# A minibinder and its interface with PAP11

The target was probable plastid-lipid-associated protein 11, chloroplastic (PAP11), from Arabidopsis thaliana.

Target sequence: CSIFANPAQRAKRKLLELISEEDRGLRTQKDPKKRDEIVNAIESMTVIGRSSITTDDSLSATWRLLWTTEKEQLFIIEKAGLFGTTAGDVLQVIDVNKRILNNVITFPPDGVFFVRSDIDIASPQRVNFRFNSAVLRGKNWELPLPPFGKGWFENVYMDGEIRVAKDIRGDYLIVDRAPYNWTESFV

Starting binder sequence: DPEEELKKALEALERLLRALKLDPESPEAYLELAKLLLRAAKLLARAAVEEDRAGNYQEALWLYFQAIFVLLRALFYLMLALEQETDPSRREQLERLIKELEDKIFEYMERAYQLAEKLS

Computed backbone of the complex, before any changes:
Amino acid sequence: CSIFANPAQRAKRKLLELISEEDRGLRTQKDPKKRDEIVNAIESMTVIGRSSITTDDSLSATWRLLWTTEKEQLFIIEKAGLFGTTAGDVLQVIDVNKRILNNVITFPPDGVFFVRSDIDIASPQRVNFRFNSAVLRGKNWELPLPPFGKGWFENVYMDGEIRVAKDIRGDYLIVDRAPYNWTESFV
Amino acid sequence: DPEEELKKALEALERLLRALKLDPESPEAYLELAKLLLRAAKLLARAAVEEDRAGNYQEALWLYFQAIFVLLRALFYLMLALEQETDPSRREQLERLIKELEDKIFEYMERAYQLAEKLS
């Protein structure tokens, strides 16, 4: 029952309900009305999070993808079958003090694609990033790939459970804190 | 000369990618880029076959994954083109090319997996 929850908790609960059956955004790509509904809920979270600092030490975590509009990421998730597998957890691993961001797509049981980035804090809510290397790894092989790209994202809302972000291209990202830590050296 | 042909294809690809950065939302430009990328991927795969035959399995594996990466970029651009295309005949053309790219990606992945087992 949401009648005794404060407005922030109601807005967060609504957002999480809206994205819960969207297959991390794959279904949303085909439903503009649903996308608009989710974006409106994100704007509510943006208002709630306005003026907060979302780039402090609490940003350091393994973040797990709940929903996105970013077309390249969704493409990779959708086409994982071309690699003989399915996409597992999709992660952002952030360490603010080390100035590191790894974007990770897992392909169980042994596959992983990750992009290492350097980051810097541009403002209380904005993080700049630059890709510096990328790796595609399987059970007994590893392939370095050329890195490319730079940009920024803004964490418009963040709490102990979730983070909501917008990026330079106008795409959205909703993630939660994974119950585990991911490292690139697990194999 | 296959090596010179590949170099020329990669240079053409770089120029087109640079031009697309300046005018990115044309279905026609996405289609032309995808065709160039498909050609480059086929040349990379030919080079991979030559390295495999020479016993250079690490180099062959690298070349197959480069071909796969190029095909994935082509496929992404074709899907962007398909999102914007409204003419049924042109949509059919895009869908056929998408299928061809998916088939090539699957084929090259199988070859890459086989090479990876030789290296283990």

Every structure and binding outcome described here was predicted by computation rather than measured.

## Along binder helix 3

Trial 1 swapped F to M at position 65 and M to N at position 79, both in binder helix 3, and predicted binding stayed about the same. The starting design had no reliable placement on the target, so there were no old contacts to compare. In the variant, the flexible, nonpolar M65 rested against target L143, while the short, polar N79 only grazed target F75. Making contact was evidently not enough, and the starting design remained the current lead.

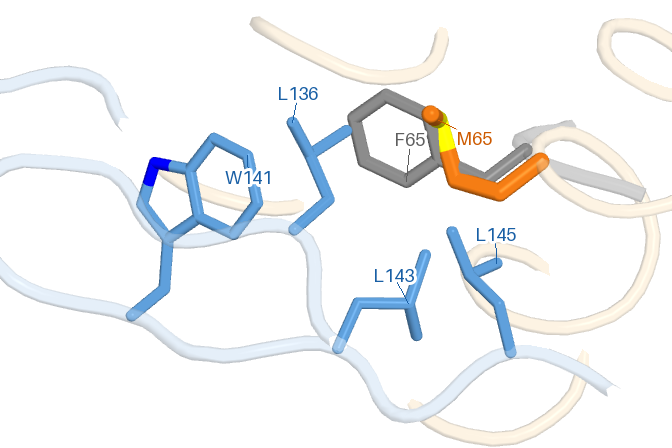
F to M at position 65, with the old side chain in gray, the new one in orange, and target L136, W141, L143 and L145 in blue. Throughout, dashed lines are the polar contacts of just the one model drawn; the text follows the consensus of the predictions, so the two can differ.

Trial 2 changed F to I at position 65 and M to T at position 79. Computed binding was again essentially unchanged. Binder I65 lay against target W141 and L143, a reasonable match of hydrophobic groups, but the small T79 hardly reached target F75. Neither swap was kept.

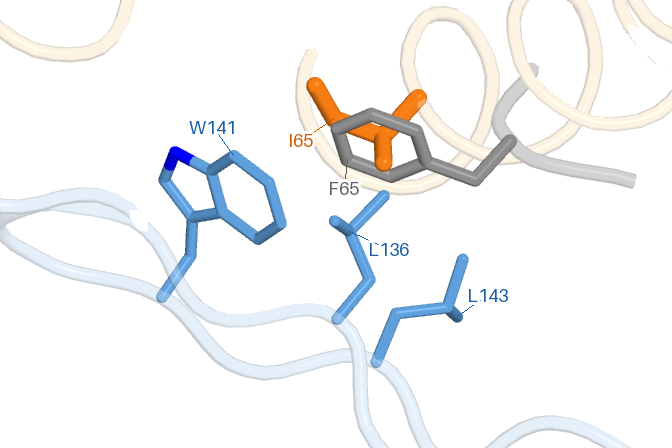
F to I at position 65, beside target L136, W141 and L143.

Trial 3 combined L to I at position 75 in helix 3 with Y to V at position 113 in helix 4, a pair computed to be roughly neutral. Neither this variant nor the current lead could be placed on the target with confidence, so contacts offered no explanation. The starting sequence stayed in place.

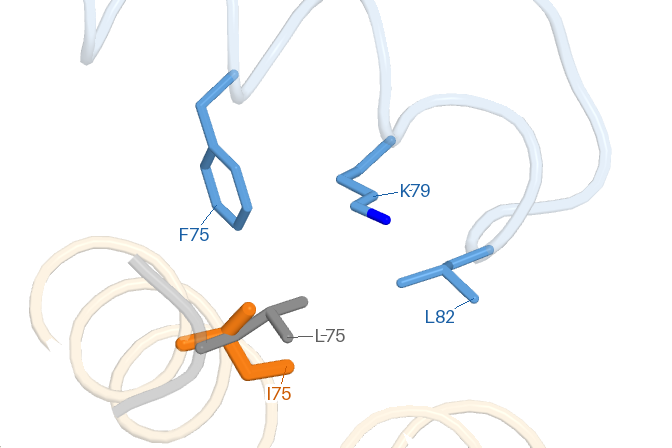
L to I at position 75, with target F75, K79 and L82.

## The middle of helix 3

Trial 4 swapped L to F at position 72 and M to E at position 79, and predicted binding was stronger. Where the placement had been uncertain, binder F72 now sat against F75, I76, K79 and F83 on a helical part of the target. Binder E79 touched target F75 and formed a salt bridge with target K79.

A phenyl ring offers a broader surface than leucine, and it can pack against the carbon chain of a lysine as well as against other rings. Glutamate can pair with that lysine's charged tip. Either effect could have helped, but the swaps came together and their shares could not be separated. Both were carried forward in the current lead.

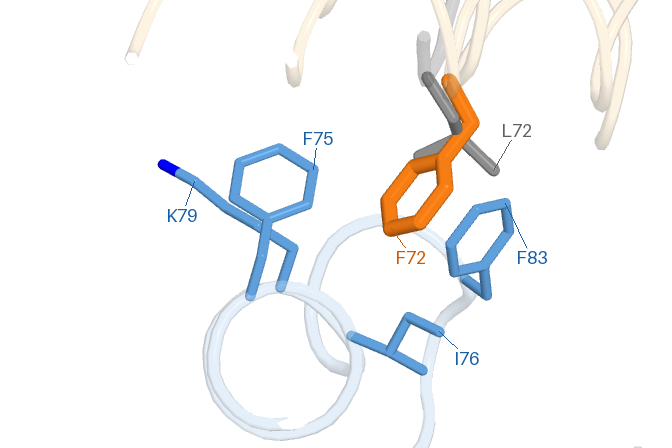
L to F at position 72, among target F75, I76, K79 and F83.

In trial 5, the swaps were F to L at position 72 and F to I at position 76. Computed binding went down sharply. In the current lead, binder F76 lay against target K71, E72 and F75, next to the patch covered by binder F72 one helical turn away. With both rings replaced by smaller aliphatic groups, the binder had no dependable position. Lost packing was a likely cause, although this trial could not say which ring mattered more. Both phenylalanines stayed.

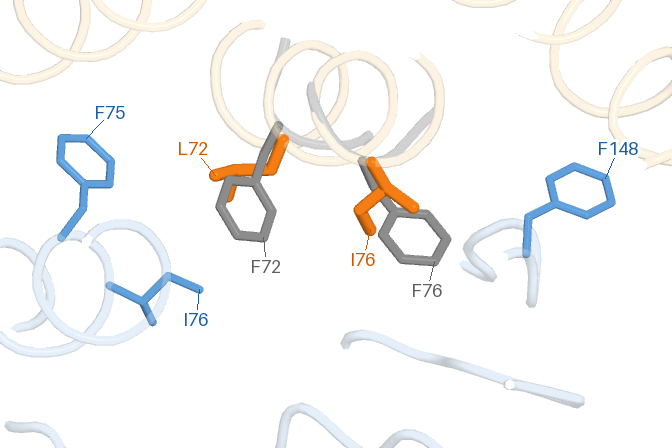
F to L at position 72 and F to I at position 76, with the old binder overlaid on the new pose and target F75, I76 and F148 drawn.

Trial 6 made a single swap, L to W at position 75, which was predicted to destabilize the complex severely. Binder L75 had rested on target F75, whereas the tryptophan variant could not be docked with confidence. The much larger indole may have crowded a spot that leucine already filled, so an aromatic partner on the target does not necessarily call for another ring. The swap was dropped.

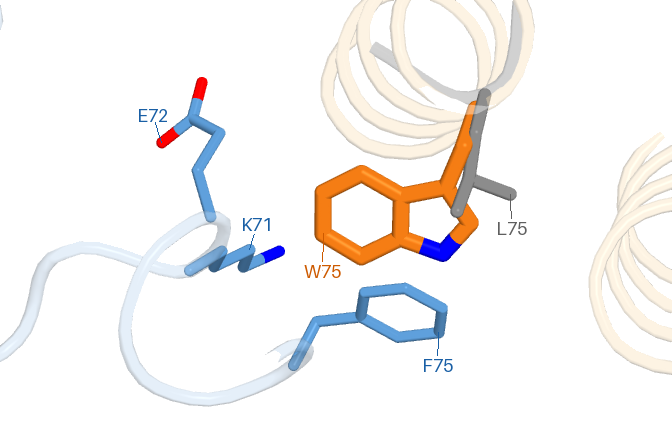
L to W at position 75, overlaid on the new pose with target K71, E72 and F75.

Trial 7 paired L to S at position 61 with F to L at position 72, and predicted binding was far weaker. Binder L61 had no consistent target contact at this stage, while F72 had been nestled among target F75, I76, K79 and F83. As in trial 5, the placement became uncertain. That pointed toward the loss of F72, though serine, which is polar and favors helices less than leucine, might also have unsettled the binder itself. The current lead was unchanged.

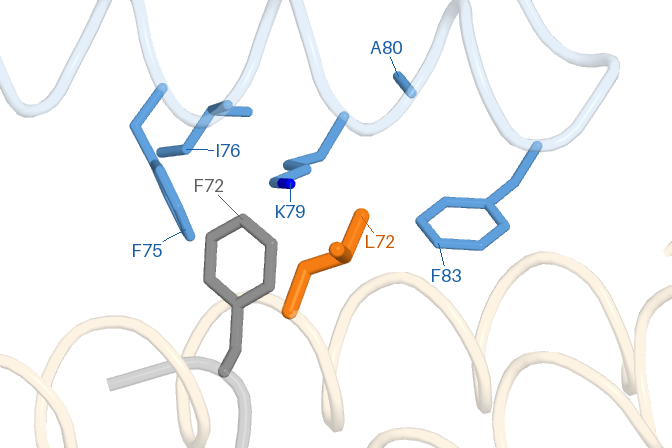
F to L at position 72, with target F75, I76, K79, A80 and F83.

## Helix 3 at positions 62 and 76

Trial 8 swapped W to L at position 62, and computed binding went up. Both the old and new side chains leaned on L143 in a target strand. Elsewhere, binder L17 in helix 1 gained a contact with target F148, and binder I105 lost one with target F83. The gain belonged to this single swap, but the local contacts did not explain it. Perhaps the smaller leucine preserved the hydrophobic contact while letting the binder settle a little differently. L62 joined F72 and E79 in the current lead.

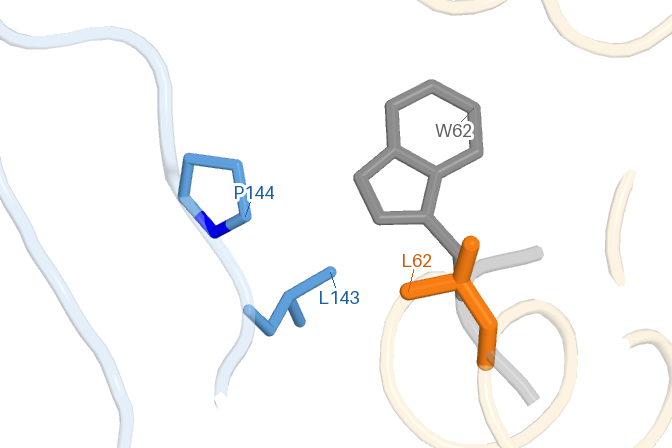
W to L at position 62, beside target L143 and P144.

Trial 9 changed F to Q at position 76, which was computed to be highly unfavorable. The binder's ring had covered target K71, E72 and F75, and with glutamine no trustworthy arrangement emerged. The charged neighbors might suggest a polar site, but lysine and glutamate also have nonpolar stems. Together with target F75, these probably made a surface better suited to a ring than to an amide. F76 was retained.

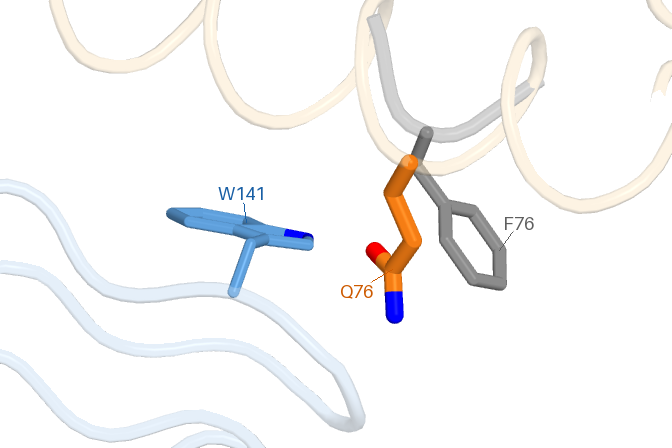
F to Q at position 76, overlaid on the new pose with target W141.

Trial 10 swapped F to R at position 76, and predicted binding was much weaker than that of the current lead. Arginine could in principle pair with target E72, but it would also bring a positive charge near target K71 and give up the phenyl ring's fit against target F75. The model again found no convincing placement, and the swap was discarded. These two single swaps suggested that position 76 depended on nonpolar packing.

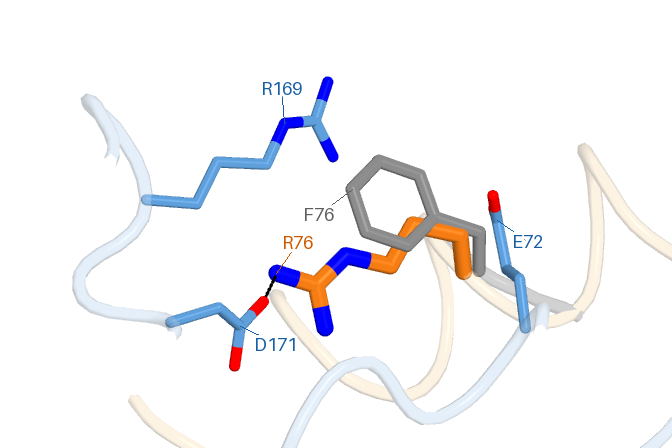
F to R at position 76, overlaid on the new pose with target E72, R169 and D171.

## Along binder helix 4

In trial 11, the swaps were E to M at position 102 and A to E at position 116. Computed binding went down steeply. Binder E102 had formed a salt bridge with target K79 and touched target L82, while A116 had no regular partner on the target. The variant's position was too uncertain to assign new contacts. Methionine cannot supply the lost negative charge, a plausible cause, but this trial alone could not divide the blame. The variant was set aside.

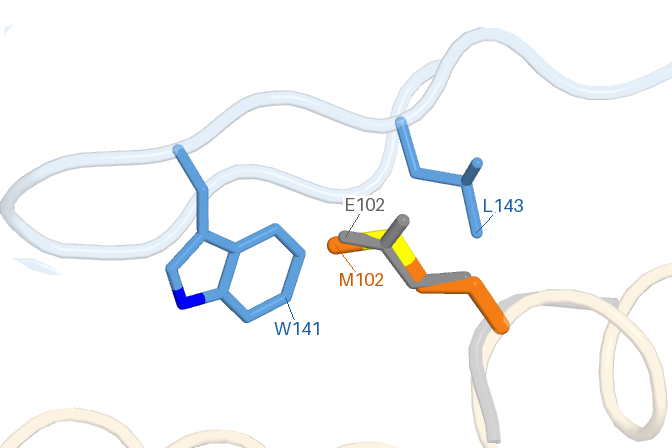
E to M at position 102, overlaid on the new pose with target W141 and L143.

Trial 12 combined F to R at position 106 with A to E at position 116, and the pair was predicted to stabilize the complex greatly. Binder F106 had only brushed target L82, whereas R106 packed against it, presumably through its long carbon chain. Binder E116 reached a region that alanine had not, lying against target K139 and W141 and hydrogen bonding to W141 and to the backbone of K139. A carboxylate is a good acceptor for both backbone and indole NH groups.

Helix 3 also gained contacts with the target's strands: binder L61 met W141, binder F65 met L136, and binder F69 met F113. The salt bridge from binder E79 to target K79 disappeared, so it was apparently dispensable here. Both swaps entered the current lead, and neither could take sole credit. Since E116 was present in both trials 11 and 12, the loss of E102 became the likelier explanation for the earlier drop.

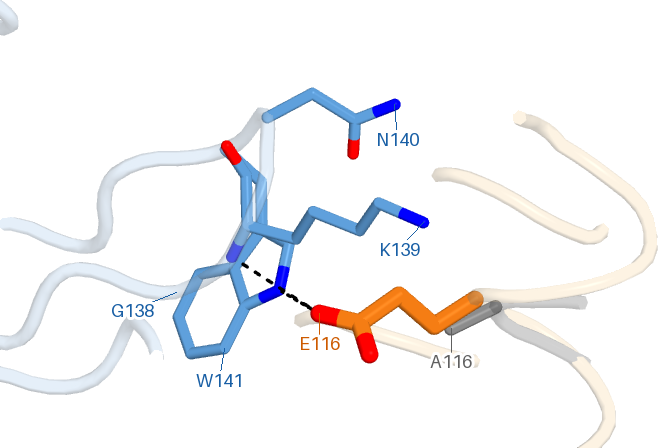
A to E at position 116, beside target G138, K139, N140 and W141.

## A binder loop and the center of helix 3

Trial 13 swapped D to L at position 23, in a binder loop, with no appreciable change in predicted binding. D23 had made a salt bridge with target R169, and leucine found no lasting contact. Binder L10 and E14 gained contacts with target P146, as did binder R18 with target F148. Meanwhile, binder Q66 lost its contact with target L143, and binder R73 its contact with target F148. These gains and losses may have offset each other. The current lead kept D23.

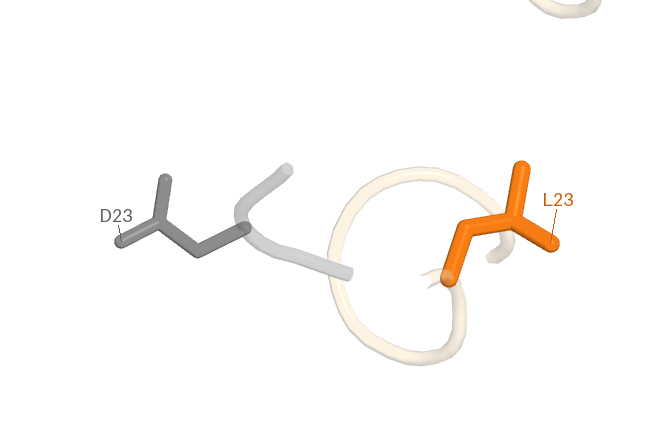
D to L at position 23, overlaid on the new pose with no target residue close enough to draw.

Trial 14 changed I to Y at position 68 and F to D at position 72, and computed binding went down. The binder adopted a different pose. Y68 kept the contact that I68 had made with target F83 and added target K79. D72, however, only skimmed target F75, where F72 had spanned target F75, I76, K79, L82 and F83. A short, charged side chain probably suited that largely hydrophobic patch poorly, though the tyrosine's own effect was not isolated. Neither swap was kept.

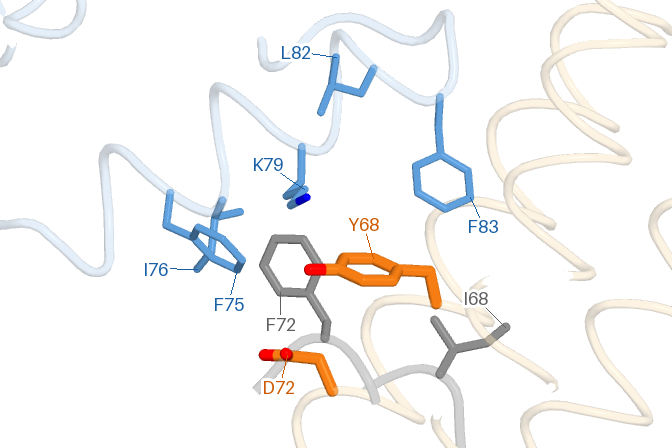
I to Y at position 68 and F to D at position 72, with target F75, I76, K79, L82 and F83.

## The whole interface

The best design overall came from trial 12, and its predicted binding was far stronger than that of the start. It carried the swaps that introduced L62, F72, E79, R106 and E116.

Final binder sequence: DPEEELKKALEALERLLRALKLDPESPEAYLELAKLLLRAAKLLARAAVEEDRAGNYQEALLLYFQAIFVLFRALFYLELALEQETDPSRREQLERLIKELEDKIREYMERAYQLEEKLS

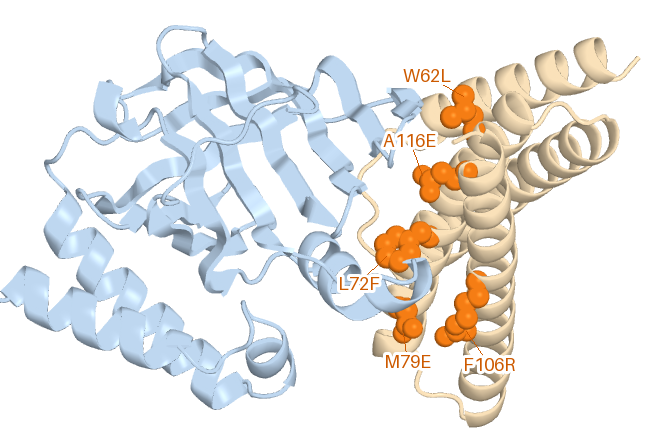
The final complex, with the target in pale blue, the binder in pale orange, and side chains that differ from the start as orange spheres.

Against the target's helical surface, the predictions favored phenylalanines at binder positions 72 and 76 and a medium-sized leucine at 75, all gathered around target F75. The evidence for F76 came from single swaps, while that for F72 came from consistent paired ones. Along the target's strands, the favored design used hydrophobic L61, L62, F65 and F69, with leucine preferred to tryptophan at 62.

Around this core, the predictions favored charged side chains with nearby partners: binder E102 paired with target K79, and binder E116 hydrogen bonded to target K139 and W141. Binder E79 and R106 added packing against target F75 and L82, respectively. None of these was tested alone.

The predictions argued against polar or charged replacements at 76 and tryptophan's bulk at 75. With less certainty, they also argued against shrinking the side chain at 72 or removing the negative charge at 102.